Nanobody substitutions against a Bacillota thioredoxin-dependent peroxiredoxin

The nanobody covered a largely helical surface of its target, a thioredoxin-dependent peroxiredoxin from Bacillota. Helices and neighboring loops there brought hydrophobic side chains together with acidic and basic ones. All structures and binding effects below were computed, and only experiments could confirm them.

Target sequence: MSLSEKLQSYREESLSKKNEEDKSIMLETAENLRKLEIEKNALKEGDKIPAFKLKNAIGETIKIYDVLSKGPIIINFYRGAWCPYCNLEIAAYQEVLPEIKKRGAHLVAISPELPDITMTLKEKHALEFEILSDTDNMVAKEFGLVFKLEDKLVALYKKMGIDLVVSQGNRNSELPIPATYVVDTNGIIKLSYLNSDYTKRLEPMDAINALD

Starting nanobody: DVQLVESGGGLVQAGGSLRLSCAASGFRLRIEWMYWGRQAPGKGREWVSGIGLADRFTAYASSVKGRFTISRDNAKNTLYLQMNNLKPEDTALYYCAKGKDYGPFFEHVDNFAYWGQGTQVTVSS

Folding the sequences together gives this model.
Amino acid sequence: MSLSEKLQSYREESLSKKNEEDKSIMLETAENLRKLEIEKNALKEGDKIPAFKLKNAIGETIKIYDVLSKGPIIINFYRGAWCPYCNLEIAAYQEVLPEIKKRGAHLVAISPELPDITMTLKEKHALEFEILSDTDNMVAKEFGLVFKLEDKLVALYKKMGIDLVVSQGNRNSELPIPATYVVDTNGIIKLSYLNSDYTKRLEPMDAINALD
Amino acid sequence: DVQLVESGGGLVQAGGSLRLSCAASGFRLRIEWMYWGRQAPGKGREWVSGIGLADRFTAYASSVKGRFTISRDNAKNTLYLQMNNLKPEDTALYYCAKGKDYGPFFEHVDNFAYWGQGTQVTVSS
């Protein structure tokens, strides 16, 4: 079963179990985000990624251009460990990590979550690639990926046990649109995928094929 | 194998307190979404509380919020539910549950992947 099929199946199951009020809030806020067209201003194919450094799950500083000096990178921006679609995507990348390594490439995943939460995600999926904490979405903002949640969605998330203040260490109520970038050793984006619908993700093999 | 063994139930008068325990084996409690559910006689299962993501996330059903506290001791691999100011309507079989591997932190029993046999809590008026 492809990642896209798993994501669609999960979405259908999840929506069928929500009460009408909660479903309405989720669908309305998703449509409002789509109308903002944030992806128009995001980094895209041909752009050069900014230099940046971020903490990994054990608190070590990872400089992205040091990683690029060793080979191309697939960069995956995700929302958080609380997100089932992100968990499915992260697990799918772990399954194909040998194919990434065969091509001399590296994989890094980036989210606004604090390092101890990224460590739990790394342990849960036995991840063998770097997972970086993007405090205050600083790097995601440079990529043009960040949006602010509507108050009613923040309230719904808290009702569901998702508290972005706790997970991110700030009160910004912001998330990145999930995105995948394939970047060559010169820092040039060869493929970009993002969709304001957070239930949609690039197939990992499509990212790998862009390395060729 | 995943195993969840609940204890600490019993008979208590309204207004009283109990602390439930759930001993987990076969997986690391710390890295999972963990829940308490309950089932009253003749009724369906009800989601009660949950905890996850390095203990940064907790949530409670509206009927128990402010009275119940979920916690865990990750070194002992044990989940807890502190229940205060108990009411007759809290009478139920209480069970702990491990969440689905890719499931969200949802306030619904359908997100339970594994659960124990439960421990009976009976609250007299």

Residues were numbered sequentially along each chain, without an antibody numbering scheme. Each trial altered the binding loops (CDR1, CDR2 or CDR3) of the working design, meaning the best design so far, and was compared with it.

Trial 1 made Phe105Leu/Glu107Gln in CDR3. Phe105 had rested against target Met160 and Gly161, while Glu107 had grazed target Lys159. Predicted affinity increased, and both substitutions were kept. Leu105 lay against target Pro84, Met160 and Ile162, and Gln107 made only light contact. Elsewhere, binder Glu32 gained a salt bridge to target Lys124, and binder Lys100 no longer sat near the like-charged target Lys17. Better charge pairing may have helped, though neither substitution could be credited alone.

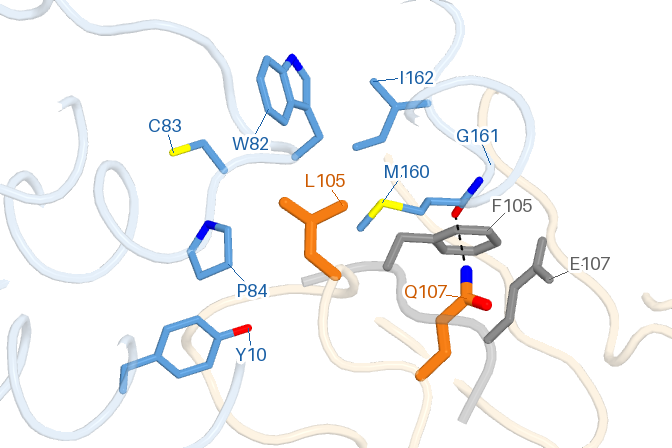
Phe105Leu/Glu107Gln near target Pro84, Met160 and Ile162, with old side chains gray, new ones orange and target residues blue. In every panel, a dashed line is a polar contact in that particular model; some don't hold up in repeat predictions, and the text doesn't count them.

Trial 2 introduced Phe57Asn/Pro104Phe. Phe57 in CDR2 had leaned on target Gly161 and Ile162, and Pro104 in CDR3 on target Trp82. The pair was predicted to boost binding greatly and entered the working design. Both new side chains only brushed the target, but binder Ile31 and Leu53 gained contact with target Thr120, and binder Trp33 with target Lys124. The benefit may therefore have been indirect, arising from how the loops settled.

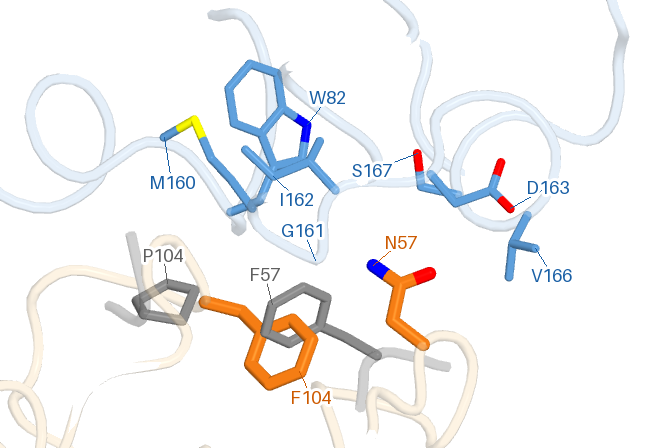
Phe57Asn/Pro104Phe beside target Trp82, Gly161, Ile162 and Asp163.

Trial 3 tested Asn57Gln/Leu105Phe. Asn57 had lightly touched target Gly161, Asp163, Val166 and Ser167, and Leu105 by now only skimmed target Tyr10, Met160 and Gly161. By the model, this variant was less likely to bind, and it was set aside. Gln57 hydrogen-bonded to the backbone of target Asp163, while Phe105 reached a hydrophobic cluster of target Met26, Trp82, Pro84, Tyr157, Met160 and Ile162. These apparently favorable contacts did not explain the decline.

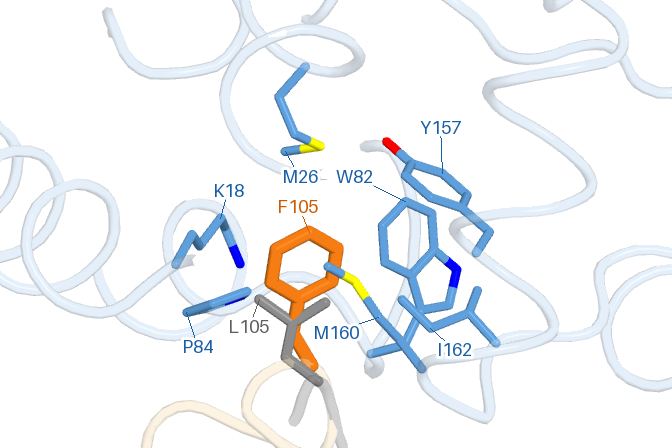
Leu105Phe among target Met26, Trp82, Pro84, Tyr157 and Met160.

Trial 4 placed Ile31Trp/Trp33Pro in CDR1. Ile31 had contacted target Thr120, Glu123 and Lys124, and Trp33 had lain against the same lysine. Predicted affinity decreased sharply, so the working design stood. The variant could not be placed reliably on the target. Crowding by the larger side chain at 31, or loss of the ring and the backbone restriction of proline at 33, could have been responsible.

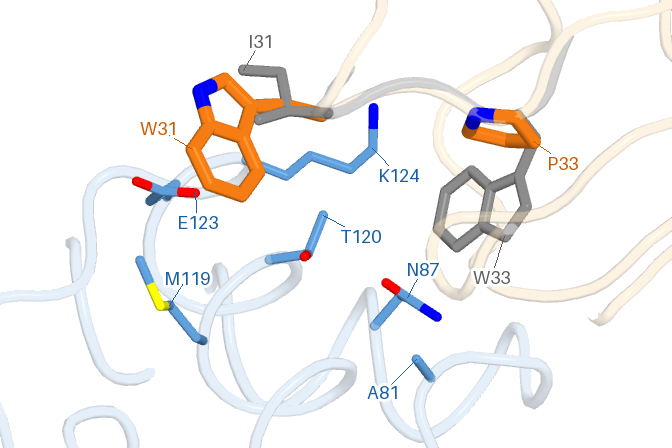
Ile31Trp/Trp33Pro laid onto the earlier design's pose, near target Thr120, Glu123 and Lys124.

Trial 5 combined Leu53Met/Phe104Asn. Leu53 in CDR2 had sat against target Thr120 and Leu121, while Phe104 had grazed target Trp82 and Met160 through Ile162. The substitutions were predicted to diminish binding greatly and were dropped. Met53 met target Ala81, Thr120 and Lys124, and Asn104 found no lasting contact. Binder Trp33 lost target Lys124, and binder Tyr102 lost target Tyr10. Either the unbranched methionine or the polar asparagine may have unsettled the surrounding packing.

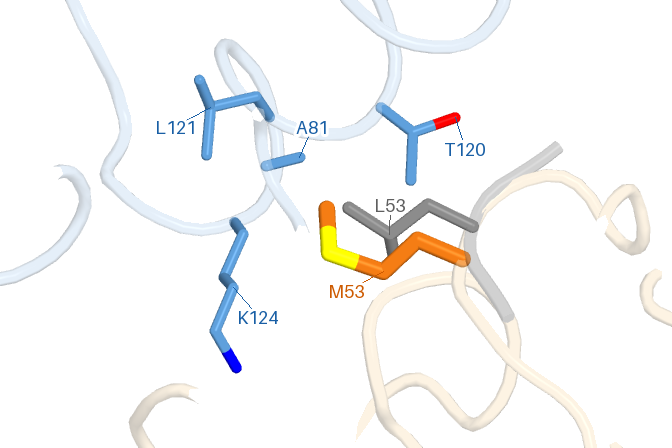
Leu53Met with target Ala81, Thr120, Leu121 and Lys124.

Trial 6 made Arg56Leu/Phe106Leu. Arg56 in CDR2 had formed a salt bridge with target Asp116 and lain along Leu114, Ile117 and Val166; Phe106 in CDR3 had touched target Met160. Predicted affinity decreased, and neither substitution was kept. Leu56 retained only target Val166, and Leu106 met target Lys17. Leucine could not replace arginine's charge or reach, a plausible cost, although the change at 106 may also have contributed.

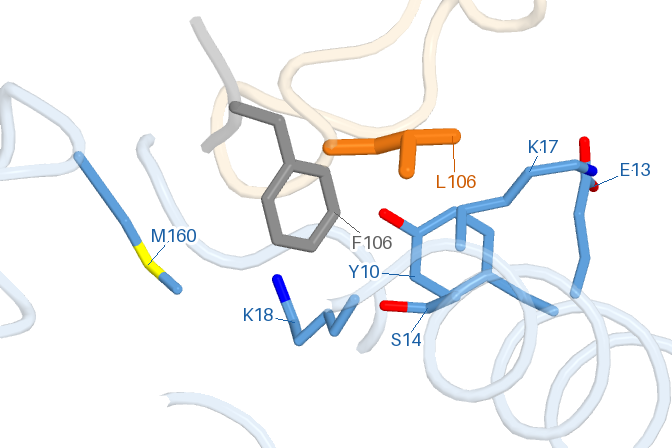
Phe106Leu near target Tyr10, Glu13, Lys17 and Met160.

Trial 7 introduced Arg56Lys/Asn57Arg, replacing the arginine paired with target Asp116 and the asparagine that skimmed target Gly161 and Asp163. The model rated the variant far less likely to bind, and it was discarded. No dependable bound structure emerged, leaving no contacts to interpret. Lysine preserved the charge at 56 but lacked arginine's flat, hydrogen-bonding guanidinium group, and a long cation at 57 may have been hard to accommodate.

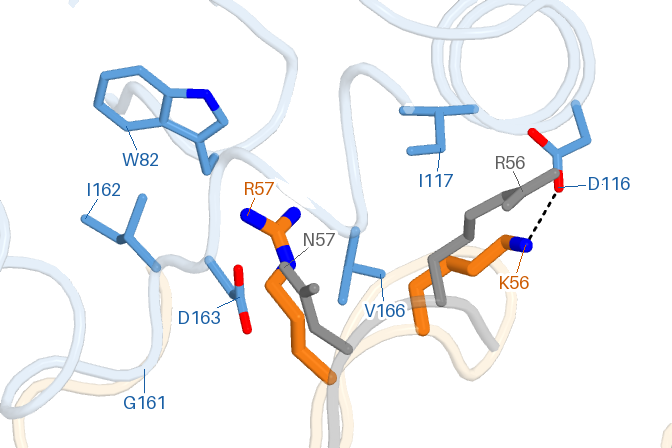
Arg56Lys/Asn57Arg with target Asp116, Ile117, Gly161 and Asp163.

Trial 8 tested Thr58Ile/Leu105Phe. Thr58 in CDR2 had made no consistent contact, and Leu105 still only brushed target Tyr10, Met160 and Gly161. This variant was predicted to boost binding and became the working design. Phe105 nestled among target Met26, Trp82, Pro84, Tyr85, Tyr157, Met160, Ile162 and Tyr198, with a backbone hydrogen bond to target Lys18. Ile58 merely grazed target Gly161, but binder Asn57 hydrogen-bonded to that glycine's backbone, and binder Phe106 moved from target Met160 to Glu13 and Lys17. Filling the hydrophobic cluster probably helped, yet Leu105Phe had also appeared in trial 3, so the net result seemed to depend on positions 57 and 58.

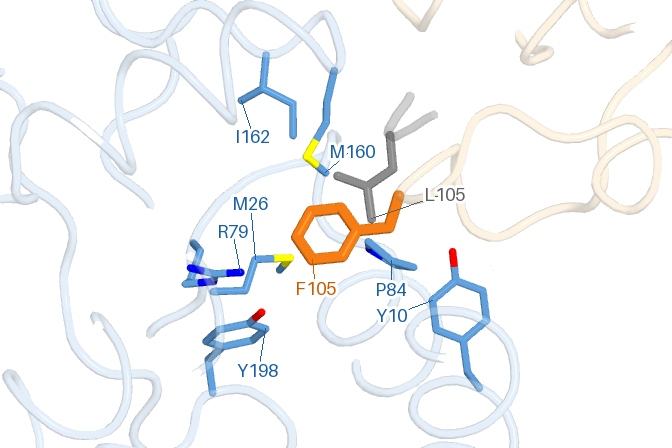
Leu105Phe among target Met26, Pro84, Met160, Ile162 and Tyr198.

Trial 9 made Arg56His/Ile58Glu. Arg56 had paired with target Asp116, contacted Ile117 and Val166, and hydrogen-bonded to the Val166 backbone; Ile58 had lightly met target Gly161. Predicted affinity decreased, leaving the working design unchanged. His56 kept only packing against target Val166, and Glu58 remained peripheral. As with leucine in trial 6, a shorter, largely uncharged residue at 56 gave up the salt bridge, which likely contributed.

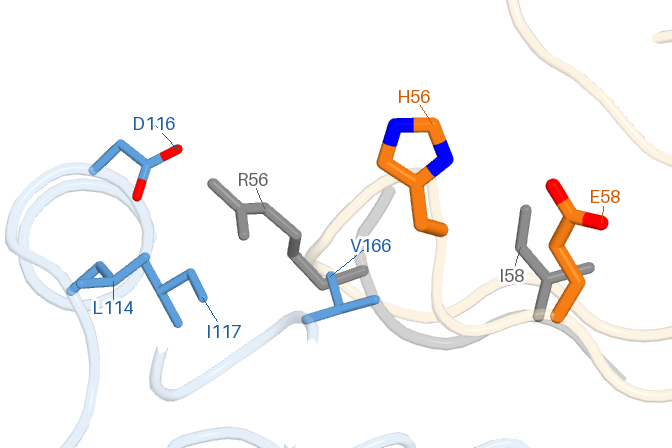
Arg56His/Ile58Glu with target Leu114, Asp116, Ile117 and Val166.

Trial 10 combined Arg30Ser/Phe106Glu. Arg30 in CDR1 had formed a salt bridge with target Glu123, and Phe106 had covered target Tyr10, Glu13, Ser14 and Lys17. Binding was less likely, by the model, and the pair was not retained. Ser30 just reached target Thr120. Glu106 gained a hydrogen bond to target Ser14 and a salt bridge to Lys18, but binder Phe105 lost its backbone hydrogen bond and its contacts with target Tyr85 and Tyr198. The new polar bonds apparently did not repay the losses.

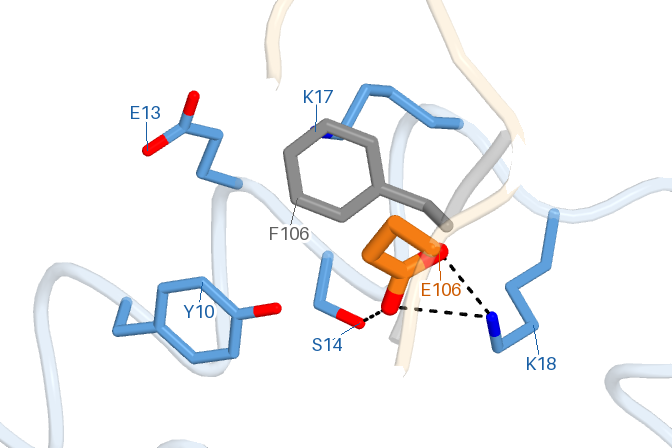
Phe106Glu beside target Tyr10, Glu13, Ser14, Lys17 and Lys18.

Trial 11 introduced Leu53Ile/Phe106Gly. Leu53 had rested on target Thr120 and Leu121, and Phe106 along the target helix from Tyr10 to Lys17. A large decrease in predicted affinity followed, and both substitutions were dropped. The model found no trustworthy placement for the binder. Glycine removed the aromatic surface and may have loosened CDR3, while isoleucine's branching near the backbone may have fitted poorly at 53.

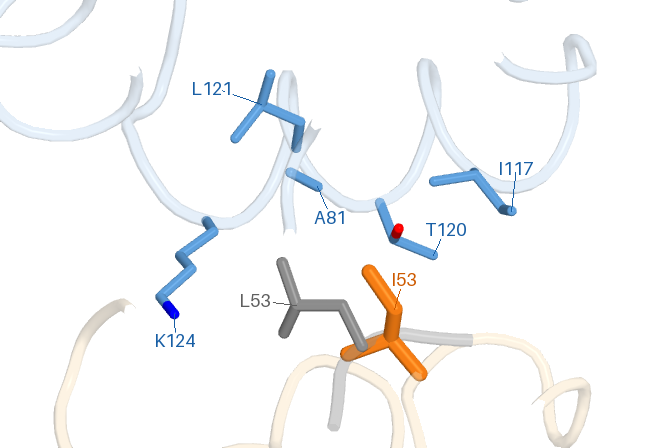
Leu53Ile with target Ile117, Thr120, Leu121 and Lys124.

Trial 12 tested Lys100Tyr/Tyr102Gly in CDR3. Lys100 had grazed target Glu13, whereas Tyr102 had pressed against target Tyr10, Pro84 and Leu88. The pair was predicted to diminish binding substantially and was set aside. Tyr100 found no stable partner, and Gly102 only skimmed target Pro84 and Asn87. Binder Trp33 also lost target Asn87 and Lys124. Removing the ring at 102 from its nonpolar patch seemed the likelier cause, though it was not tested alone.

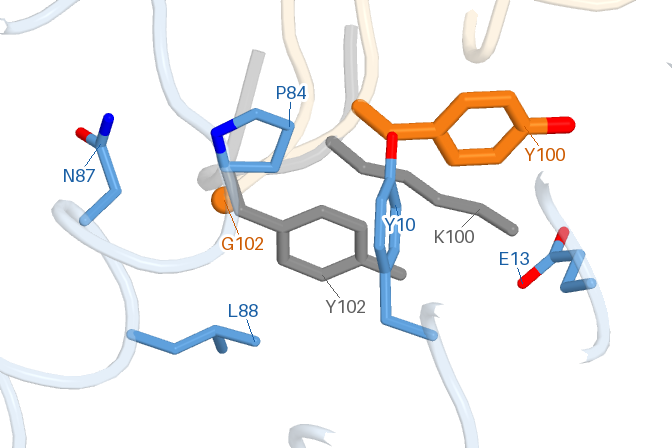
Lys100Tyr/Tyr102Gly near target Tyr10, Glu13, Pro84 and Leu88.

Trial 13 made Ala59Leu/Gly103Asn. Ala59 in CDR2 had brushed target Lys159 through Gly161, and Gly103 in CDR3 had lacked any persistent contact. By the model, the variant was much less likely to bind, so the working design stayed. Leu59 leaned on target Gly161, and Asn103 lightly touched target Tyr10 and Pro84. The binder shifted, and its Ile31 and Trp33 both lost target Lys124. One or both small residues may have been needed to let the loops seat closely.

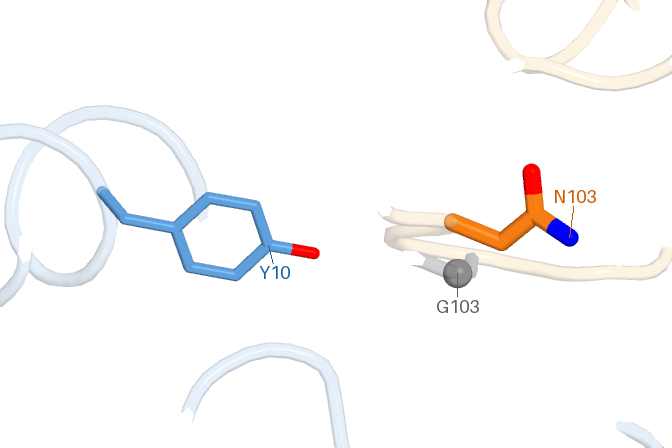
Gly103Asn beside target Tyr10.

Trial 14 combined Phe106Asn/Gln107Trp. Phe106 had lain along the helix carrying target Tyr10 and Lys17, and Gln107 against target Met160. Predicted affinity decreased steeply, and the pair was rejected. Trp107 contacted target Met160 and Gly161 and hydrogen-bonded to the Met160 backbone, but Asn106 left the helix, and binder Asn57 lost its bond to target Gly161. Those losses probably outweighed what tryptophan added.

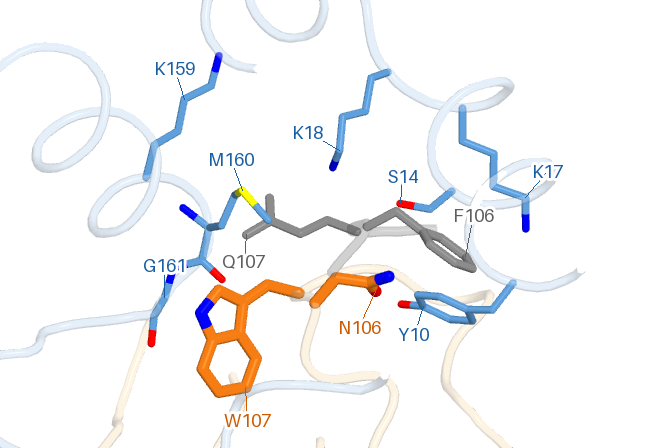
Phe106Asn/Gln107Trp with target Tyr10, Lys17, Met160 and Gly161.

Trial 15 introduced Leu53Thr/Asp101Asn. Leu53 had contacted target Thr120 and Leu121, and Asp101 in CDR3 had held target Lys124 through packing and a salt bridge. These substitutions were predicted to diminish binding greatly and were not kept. Thr53 hydrogen-bonded to target Thr120 but no longer reached Leu121, while Asn101 made only a backbone hydrogen bond to target Lys124. Binder Trp33 lost that lysine too. Hydrogen bonds seemed a poor exchange for hydrophobic contact and charge pairing here.

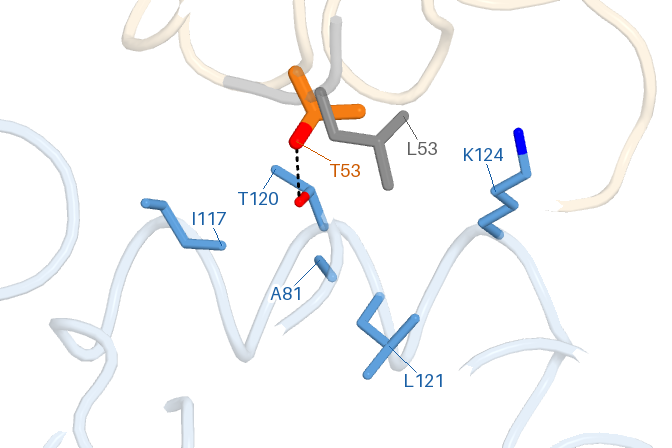
Leu53Thr with target Ala81, Thr120, Leu121 and Lys124.

The best design overall came from trial 8, with predicted affinity far above that of the start. It carried Phe57Asn/Thr58Ile/Pro104Phe/Glu107Gln, position 105 having returned to its original phenylalanine.

Final nanobody: DVQLVESGGGLVQAGGSLRLSCAASGFRLRIEWMYWGRQAPGKGREWVSGIGLADRNIAYASSVKGRFTISRDNAKNTLYLQMNNLKPEDTALYYCAKGKDYGFFFQHVDNFAYWGQGTQVTVSS

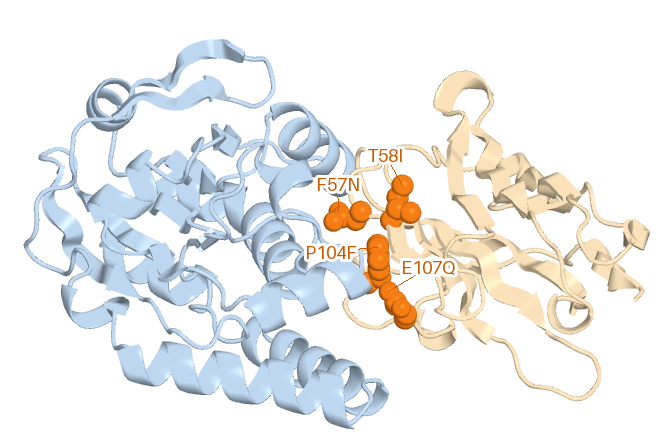
The whole final complex, with the target pale blue, the binder pale orange and side chains that differ from the start as orange spheres.

In this confidently modelled interface, the predictions favored aromatic side chains in CDR3: Phe105 in the hydrophobic cluster around target Trp82 and Met160, Tyr102 against target Tyr10, Pro84 and Leu88, and Phe106 along the target helix bearing Glu13 and Lys17. In CDR2 they favored leucine at 53 against target Thr120 and Leu121, arginine at 56 to reach target Asp116, and a compact asparagine at 57 beside the target Gly161 backbone. Complementary charges completed the site, with binder Arg30 facing target Glu123, binder Asp110 facing target Lys17, and binder Glu32 and Asp101 pairing with target Lys124, which binder Ile31 and Trp33 also flanked. Binder Ile58 and Phe104 came with predicted gains despite little direct contact.

Because substitutions always came in pairs, these preferences remained inferences. The predictions argued against stripping the rings from binder positions 33, 102 or 106, replacing Leu53 or Arg56 even with similar residues, neutralizing Asp101, or enlarging Ala59 and Gly103 together. They favored preserving the existing packing and salt bridges over trading them for new hydrogen bonds.